# Shaping a nanobody against a Macrococcus DUF1033 protein

The target is a DUF1033 family protein from Macrococcus.

Target sequence: MFQIKIMRADYEGWWLFEDWQEKVVLTKTFETRAEFMAGYQKQLIDLRQQYPNEVIGKYNIHAFYKNCELEFCEECDEDVQIYHSVIPLENGDVLQDGKLCKCIN

Starting nanobody: EVQLVESGGGLVQAGGSLRLSCVASGIKLERYIMAWYRQPPGNERDWVATIYYGRITYADSVKGRFTVSRDNAKNTLYLQMNSLEPEDTATYYCWDDKHRIWGQGTLVTVSS

The predicted pose of the binder on its target:
Amino acid sequence: MFQIKIMRADYEGWWLFEDWQEKVVLTKTFETRAEFMAGYQKQLIDLRQQYPNEVIGKYNIHAFYKNCELEFCEECDEDVQIYHSVIPLENGDVLQDGKLCKCIN
Amino acid sequence: EVQLVESGGGLVQAGGSLRLSCVASGIKLERYIMAWYRQPPGNERDWVATIYYGRITYADSVKGRFTVSRDNAKNTLYLQMNSLEPEDTATYYCWDDKHRIWGQGTLVTVSS
């Protein structure tokens, strides 16, 4: 079983802090690796159309943001940057070694 | 101008402890995702730990032995290293995620 989880958080998703699953706003599930790879690529393409900024970090996880999408953090007493990150999973485990398939660009 | 300066490295016997410091200037480090990395001799830099406000995460290899903390009044990040093993021998670097800068590094050598 493969999944894509979309996080909305004040940190890039590749850090996988203990609260990361509380920040998940969307989950997509796929039965086959082929369906998952197509859905993952489509998700990245869709986010690239919505967000001008894309960064790739640990485990080859992609995060997307707009400079003006900020939220007030009461603990911080300041506005913080919001990131949208695409987390790939296989059988409930985050794919942490960075490659889903060498054929994906 | 943002600068990170690590200190506290040295030679320590296996099983020993050491505390590293990273002093920041030009930023208030409390506002940013800060990390420790290490580079063993002849190898690439490996992630060690990350802190962001009340969130901390550790690499599996150091979990339970290393502790990250910070002192916001001193604008300083700490890495407390306990139960050191020879495999912990490396140059340790402080990382500021927003500005994508490294400190100069501080060498830790753990002898058997």
């Amino acid at each position: 079983m493969f999944q894509i989880k979309i996080m909305r958080a004040d940190y890039e998703g590749w850090w996988l802090f203990e609260d990361w699953q509380e920040k998940v706003v969307l989950t997509k599930t796929f039965e086959t690796r082929a369906e998952f790879m197509a859905g993952y690529q489509k998700q990245l393409i869709d986010l690239r159309q919505q967000y001008p900024n894309e960064v790739i970090g640990k485990y080859n996880i992609h995060a997307f943001y707009k400079n003006c999408e900020l939220e007030f953090c009461e603990e911080c007493d300041e506005d913080v940057q919001i990131y949208h990150s695409v987390i790939p999973l296989e059988n409930g485990d985050v794919l942490q070694d960075g490659k889903l398939c060498k054929c994906i660009n | 101008e943002v600068q990170l300066v690590e200190s506290g490295g040295g030679l320590v016997q296996a099983g020993g402890s050491l505390r590293l410091s990273c002093v920041a200037s030009g930023i208030k480090l409390e506002r940013y995702i800060m990390a420790w990395y290490r580079q063993p001799p002849g190898n690439e830099r490996d992630w060690v730990a990350t802190i962001y406000y009340g969130r901390i995460t550790y690499a599996d290899s150091v979990k339970g032995r290393f502790t990250v903390s910070r002192d916001n009044a001193k604008n300083t990040l700490y890495l407390q290293m306990n139960s050191l093993e020879p495999e912990d021998t490396a140059t340790y670097y402080c990382w500021d995620d927003k500005h994508r800068i490294w400190g100069q590094g501080t060498l830790v050598t753990v002898s058997s």

All structures and binding outcomes here are computed predictions, not measurements.

## CDR1 and CDR3 meet the target

The first variant combines Arg31Lys in CDR1 with Asp97Asn in CDR3 (numbered sequentially, not by an antibody scheme), and its predicted affinity is higher than that of the starting design. Arg31 only grazes the target's Glu78, whereas Lys31 forms a salt bridge with it, rests against target Cys76 and hydrogen-bonds to that cysteine's backbone. Asp97 lies against target Trp15 but puts a negative charge near target Glu12. Neutral Asn97 keeps the tryptophan contact and replaces the likely repulsion with a hydrogen bond. Either mutation could explain the gain, and both carry forward in the incumbent, the best design so far.

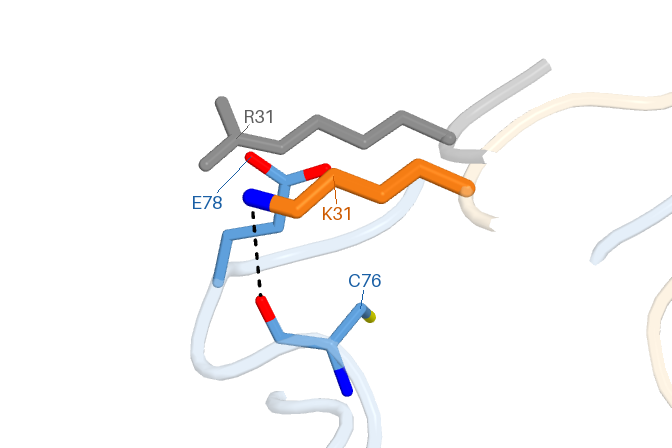
Arg31Lys beside target Cys76 and Glu78, with the old side chain in gray, the new one in orange and target residues in blue. These views use one predicted model apiece and draw its polar contacts as dashes; some don't hold up in repeat predictions, and the text doesn't count them.

Adding Ile33Leu in CDR1 raises predicted affinity again. Isoleucine sits against the target's Tyr11 and Trp15, and leucine reaches Phe17 as well. The binder's Ala35 also meets target Trp15, while its Arg55 loses touch with target Tyr11. Leucine branches farther from the backbone, which may fit these aromatic rings better. Leu33 joins the incumbent.

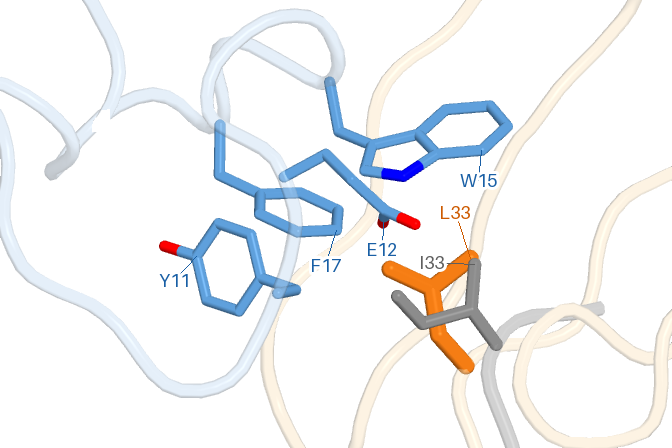
Ile33Leu among target Tyr11, Glu12, Trp15 and Phe17.

## CDR2 around the target's Phe17

Ile56Leu leaves predicted affinity about the same. Both side chains merely brush target Phe17, so their shape probably matters little. The incumbent keeps Ile56.

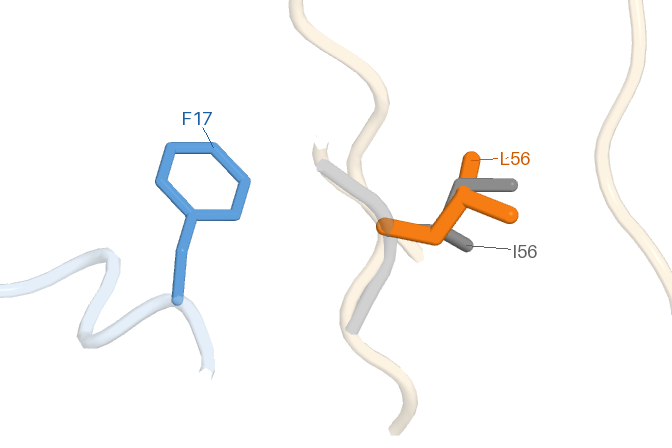
Ile56Leu near target Phe17.

With Tyr52Phe and Arg55Leu together, the nanobody is expected to be a far weaker binder. Phe52 still lies against target Asp10, Tyr11 and Phe17, but lacks the hydroxyl that hydrogen-bonds to Asp10. Leu55 still touches target Phe17 and Asp19, but cannot form arginine's salt bridge with Asp19. The binder's Tyr53 also loses contact with target Cys76. The missing polar bonds are the likely cost, though their shares cannot be separated, and neither mutation is kept.

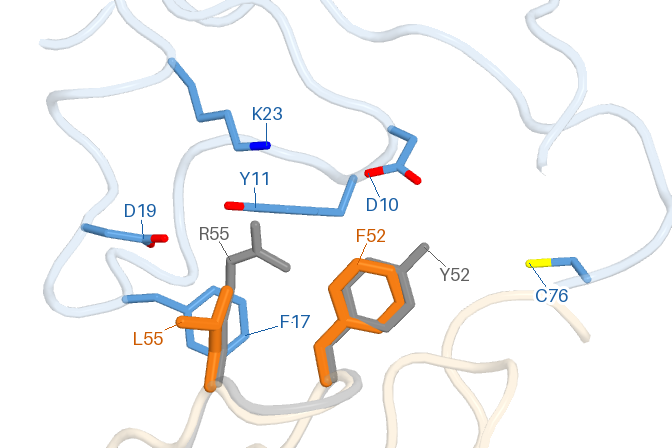
Tyr52Phe and Arg55Leu with target Asp10, Tyr11, Phe17, Asp19, Lys23 and Cys76.

Thr50Gly makes no appreciable difference to predicted affinity. Threonine nestles against target Trp15 and Phe17, which glycine hardly reaches. The binder's Tyr37 gains contact with that tryptophan, perhaps making up the loss. Thr50 stays.

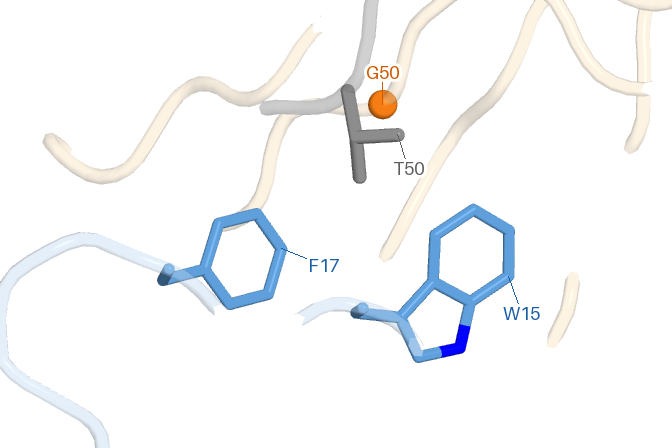
Thr50Gly next to target Trp15 and Phe17.

## The target's stretch from Glu75 to Glu78

Pairing Lys31Asp with Tyr32Gly in CDR1 lowers predicted affinity. In the incumbent, Lys31 bonds to the backbone of target Cys76, while Tyr32 leans on target Glu78 and hydrogen-bonds to it. Neither replacement holds a lasting contact. Aspartate probably suits this acidic stretch poorly, and glycine has no side chain to offer. The pair is dropped.

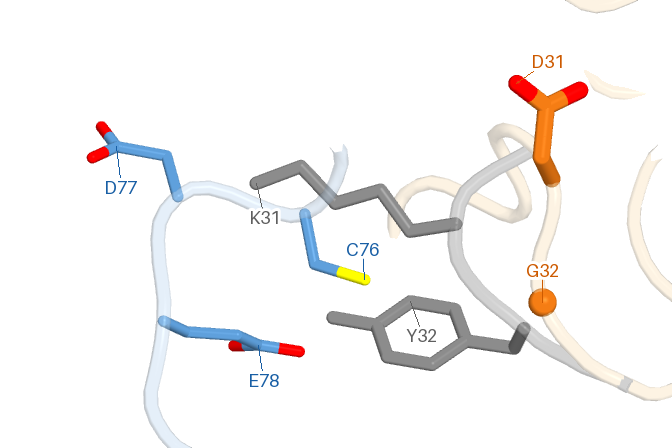
Lys31Asp and Tyr32Gly beside target Cys76, Asp77 and Glu78.

Tyr53Arg in CDR2 is expected to give a stronger binder. Tyrosine rests against target Glu75 and Cys76. Arginine stays against Glu75 and forms salt bridges with both it and target Asp10, although the binder's Ala35 loses its contact with target Trp15. A long, positive side chain appears to use these neighboring carboxylates better than a neutral ring does. Arg53 becomes part of the incumbent.

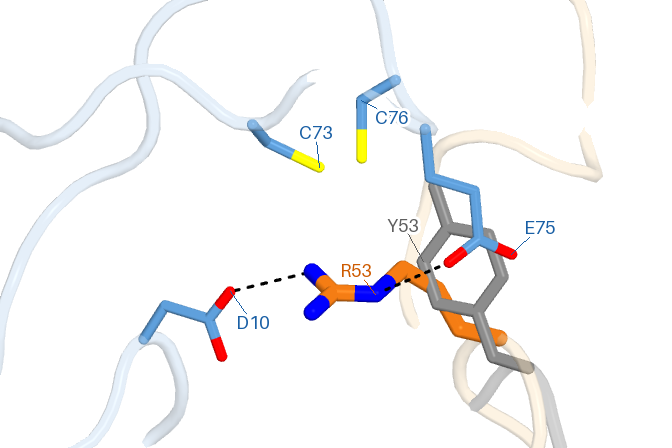
Tyr53Arg with target Asp10, Cys73, Glu75 and Cys76.

## CDR1 against the target's aromatic patch

Predicted affinity is far lower with Leu33Trp. The incumbent's leucine fits against target Trp15 and Phe17, but the tryptophan variant has no reliably modelled binding position. The bulky ring may not fit, though there are no trustworthy contacts to confirm that. Leu33 remains.

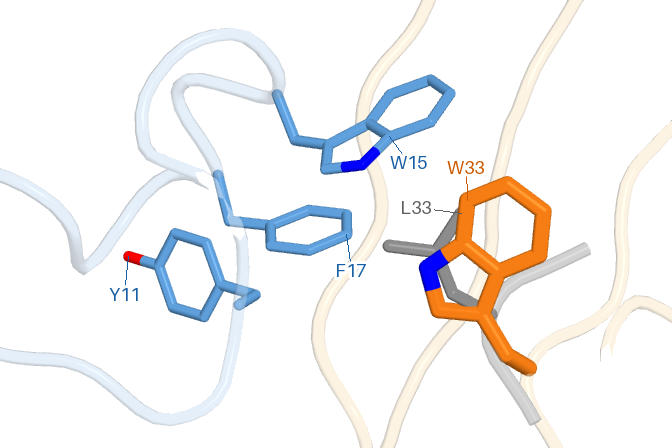
Leu33Trp with target Tyr11, Trp15 and Phe17.

Leu33Glu is also expected to be a much weaker binder. Glutamate hydrogen-bonds to target Trp15, but gives up leucine's nonpolar contacts and brings a negative charge close to target Glu12. Elsewhere, binder Tyr32 no longer rests on target Glu78, and binder Tyr52 loses its hydrogen bond to target Asp10. The binder's Arg55 picks up a salt bridge to that aspartate and contact with target Tyr11. Across these variants, position 33 seems to prefer a medium-sized hydrophobic residue with leucine's shape, so the incumbent stands.

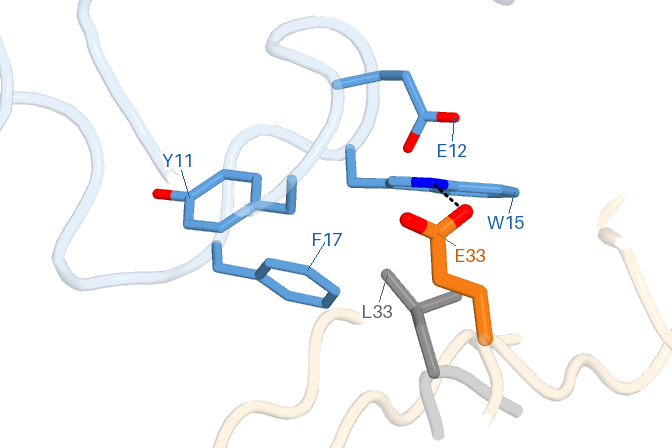
Leu33Glu among target Tyr11, Glu12, Trp15 and Phe17.

## Hydroxyl-bearing side chains in CDR1 and CDR2

Tyr32Phe has lower predicted affinity than the incumbent. Without the hydroxyl, the hydrogen bond to target Glu78 disappears and the ring only skims that residue. Because nothing else is mutated, this is good evidence that the hydroxyl itself contributes. Tyr32 is retained.

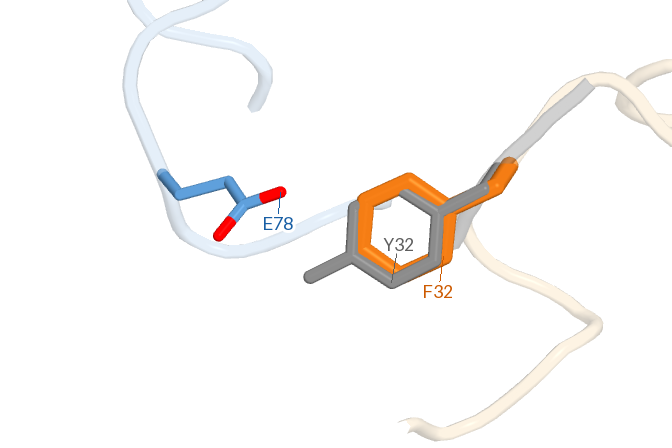
Tyr32Phe beside target Glu78.

Combining Tyr32Ala with Tyr52Phe sends predicted affinity far lower. Alanine loses both the hydrogen bond and the close fit to target Glu78, while Phe52 keeps its ring contacts but loses the bond to target Asp10. A new hydrogen bond from binder Lys31 to the backbone of target Glu75 evidently does not compensate. Either mutation may contribute to the drop, and both are discarded.

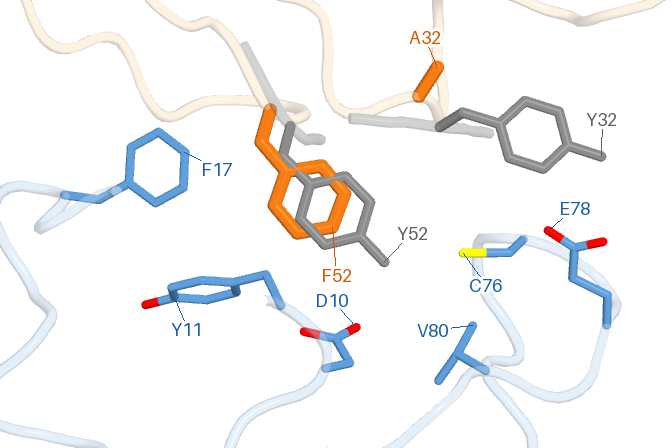
Tyr32Ala and Tyr52Phe with target Asp10, Tyr11, Phe17, Cys76, Glu78 and Val80.

The Thr50Val variant is expected to be a weaker binder. Valine swaps threonine's hydroxyl for a methyl group and still sits against target Trp15 and Phe17, while binder Lys31 gains close contact with target Glu78. These contacts do not explain the loss, especially as glycine is tolerated here. The incumbent keeps Thr50.

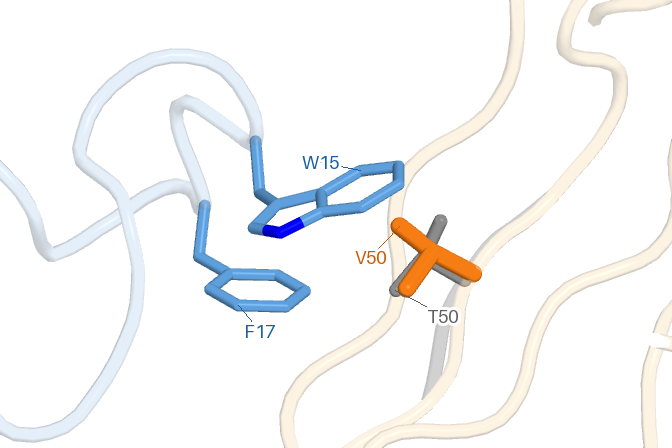
Thr50Val next to target Trp15 and Phe17.

For Tyr52Phe with Arg53His, predicted affinity is much lower. Histidine touches and hydrogen-bonds to target Glu75, but this shorter, mostly neutral residue loses arginine's salt bridges to Glu75 and Asp10. With the hydroxyl at binder position 52 also gone, target Asp10 has no polar partner at either position, a plausible reason for the large drop. Binder Tyr32 also stops resting against target Glu78. Neither mutation carries forward.

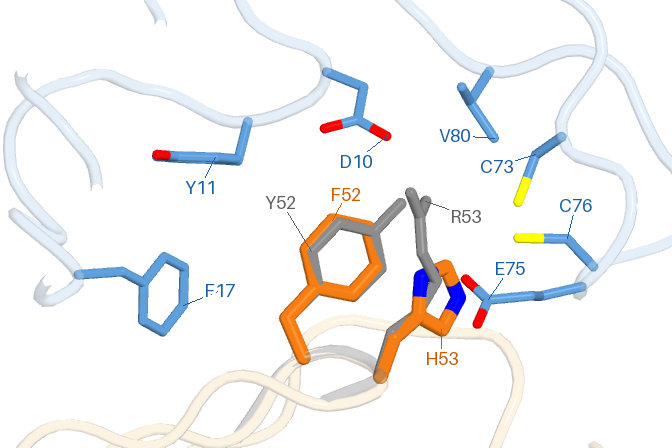
Tyr52Phe and Arg53His with target residues including Asp10, Tyr11, Phe17 and Glu75.

Tyr32Pro is expected to make a far weaker binder. Proline has no sustained contact with the target, so tyrosine's hold on target Glu78 is gone. It also restricts the backbone and may distort CDR1, which could explain why it costs more than phenylalanine does. Tyr32 stays.

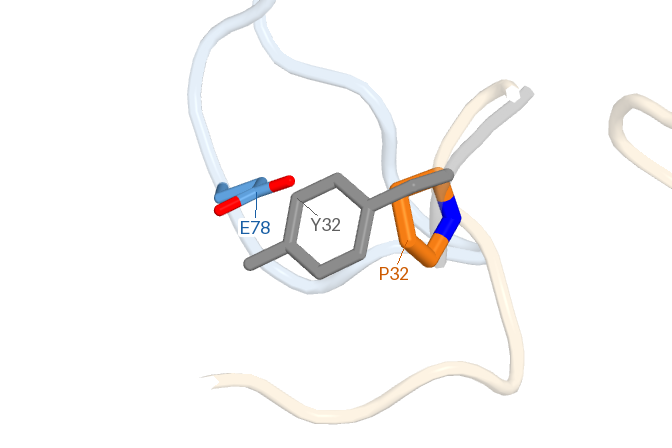
Tyr32Pro near target Glu78.

## CDR3 and CDR2 along the target's Asp10 to Asp19

Arg100Tyr in CDR3 gives far lower predicted affinity. Neither residue makes a persistent contact with the target, and binder Trp95 even gains one with target Trp15, so the contacts leave the result unexplained. Arginine might support the loop's shape or supply longer-range attraction to an acidic surface. It remains in the incumbent.

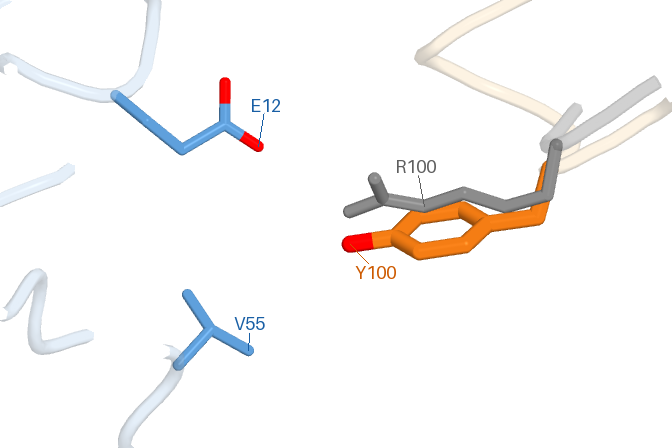
Arg100Tyr with target Glu12 and Val55.

Together, Arg55Met and Asn97Lys leave predicted affinity essentially unchanged. Methionine gives up the salt bridge to target Asp19, but removes a positive charge near target Lys23 and lies along target Phe17, Glu18 and Asp19. Lys97 replaces asparagine's hydrogen bond to target Glu12 with a salt bridge and close contact, and hydrogen-bonds to target Tyr83. Target Trp15 also gains a backbone hydrogen bond with binder Thr57 and contact with binder Trp95. Gains and losses may cancel, or both mutations may be neutral. The incumbent is unchanged.

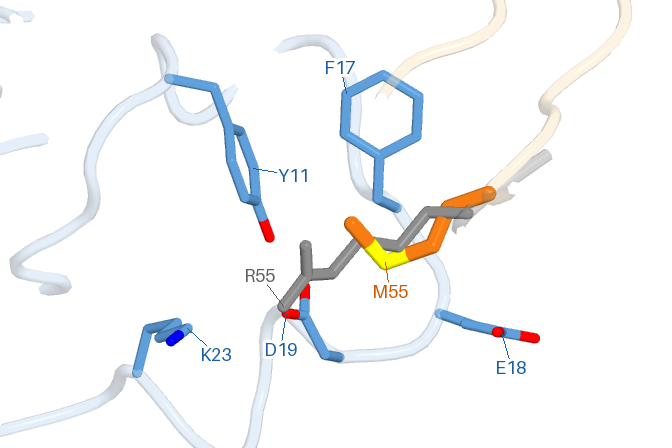
Arg55Met with target Tyr11, Phe17, Glu18, Asp19 and Lys23.

A variant carrying Tyr52Arg and Thr57Ile is expected to be a weaker binder. Arg52 keeps contact with target Tyr11 and Phe17, and trades tyrosine's hydrogen bond and close fit to target Asp10 for a salt bridge. Ile57 touches target Trp15 as well as the Phe17 that threonine meets, and binder Arg55 is no longer near target Lys23. These seemingly favorable contacts do not account for the decline. Tyrosine's flat ring may fit better, but the isoleucine could equally be responsible. Neither is adopted.

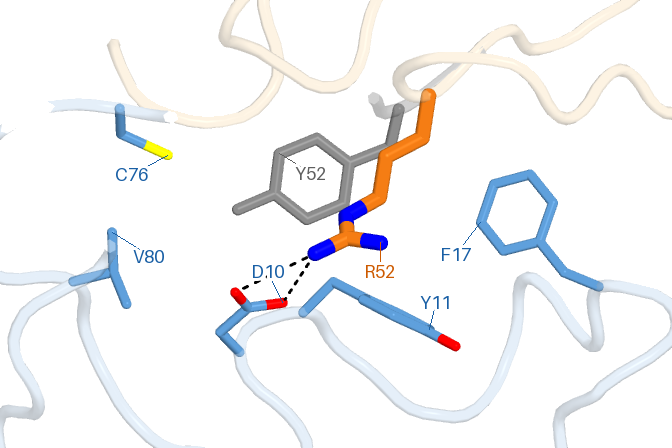
Tyr52Arg with target Asp10, Tyr11, Phe17, Cys76 and Val80.

## The whole interface

The best design carries Arg31Lys, Ile33Leu, Tyr53Arg and Asp97Asn. Its predicted affinity is far higher than the starting nanobody's, and its interface is modelled with confidence.

Final nanobody: EVQLVESGGGLVQAGGSLRLSCVASGIKLEKYLMAWYRQPPGNERDWVATIYRGRITYADSVKGRFTVSRDNAKNTLYLQMNSLEPEDTATYYCWDNKHRIWGQGTLVTVSS

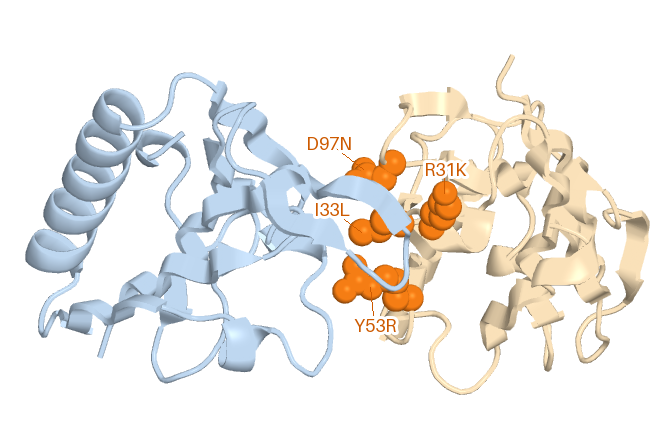
The final complex, with the target in pale blue, the binder in pale orange and side chains that differ from the start as orange spheres.

The predictions favor a binder that covers the target's aromatic Tyr11, Trp15 and Phe17 and offers positive charges or hydrogen-bond donors to the acidic residues around them. On the binder, Leu33, Thr50, Tyr52, Arg55, Thr57 and the untested framework residue Trp47 cover that patch. Leucine is the best residue tried at position 33, while position 50 accepts threonine or glycine more readily than valine.

Facing the acidic residues, the predictions favor Tyr32 with its hydroxyl on target Glu78, and Arg53 bridging target Asp10 and Glu75. Binder Tyr52 also looks important, since every variant that replaces it has lower predicted affinity, though it is never mutated alone. Lys31, by target Cys76 and Glu78, and Asn97, by target Glu12, are favored as a pair. The binder has some freedom at position 56, and tolerates methionine at 55 when it comes with lysine at 97.

The binder changes to avoid, according to these predictions, are bulk or negative charge at position 33, removal of the tyrosine at 32, and combinations that strip polar partners from the target's carboxylates. Arg100 is also worth keeping, even though it has no steady partner on the target.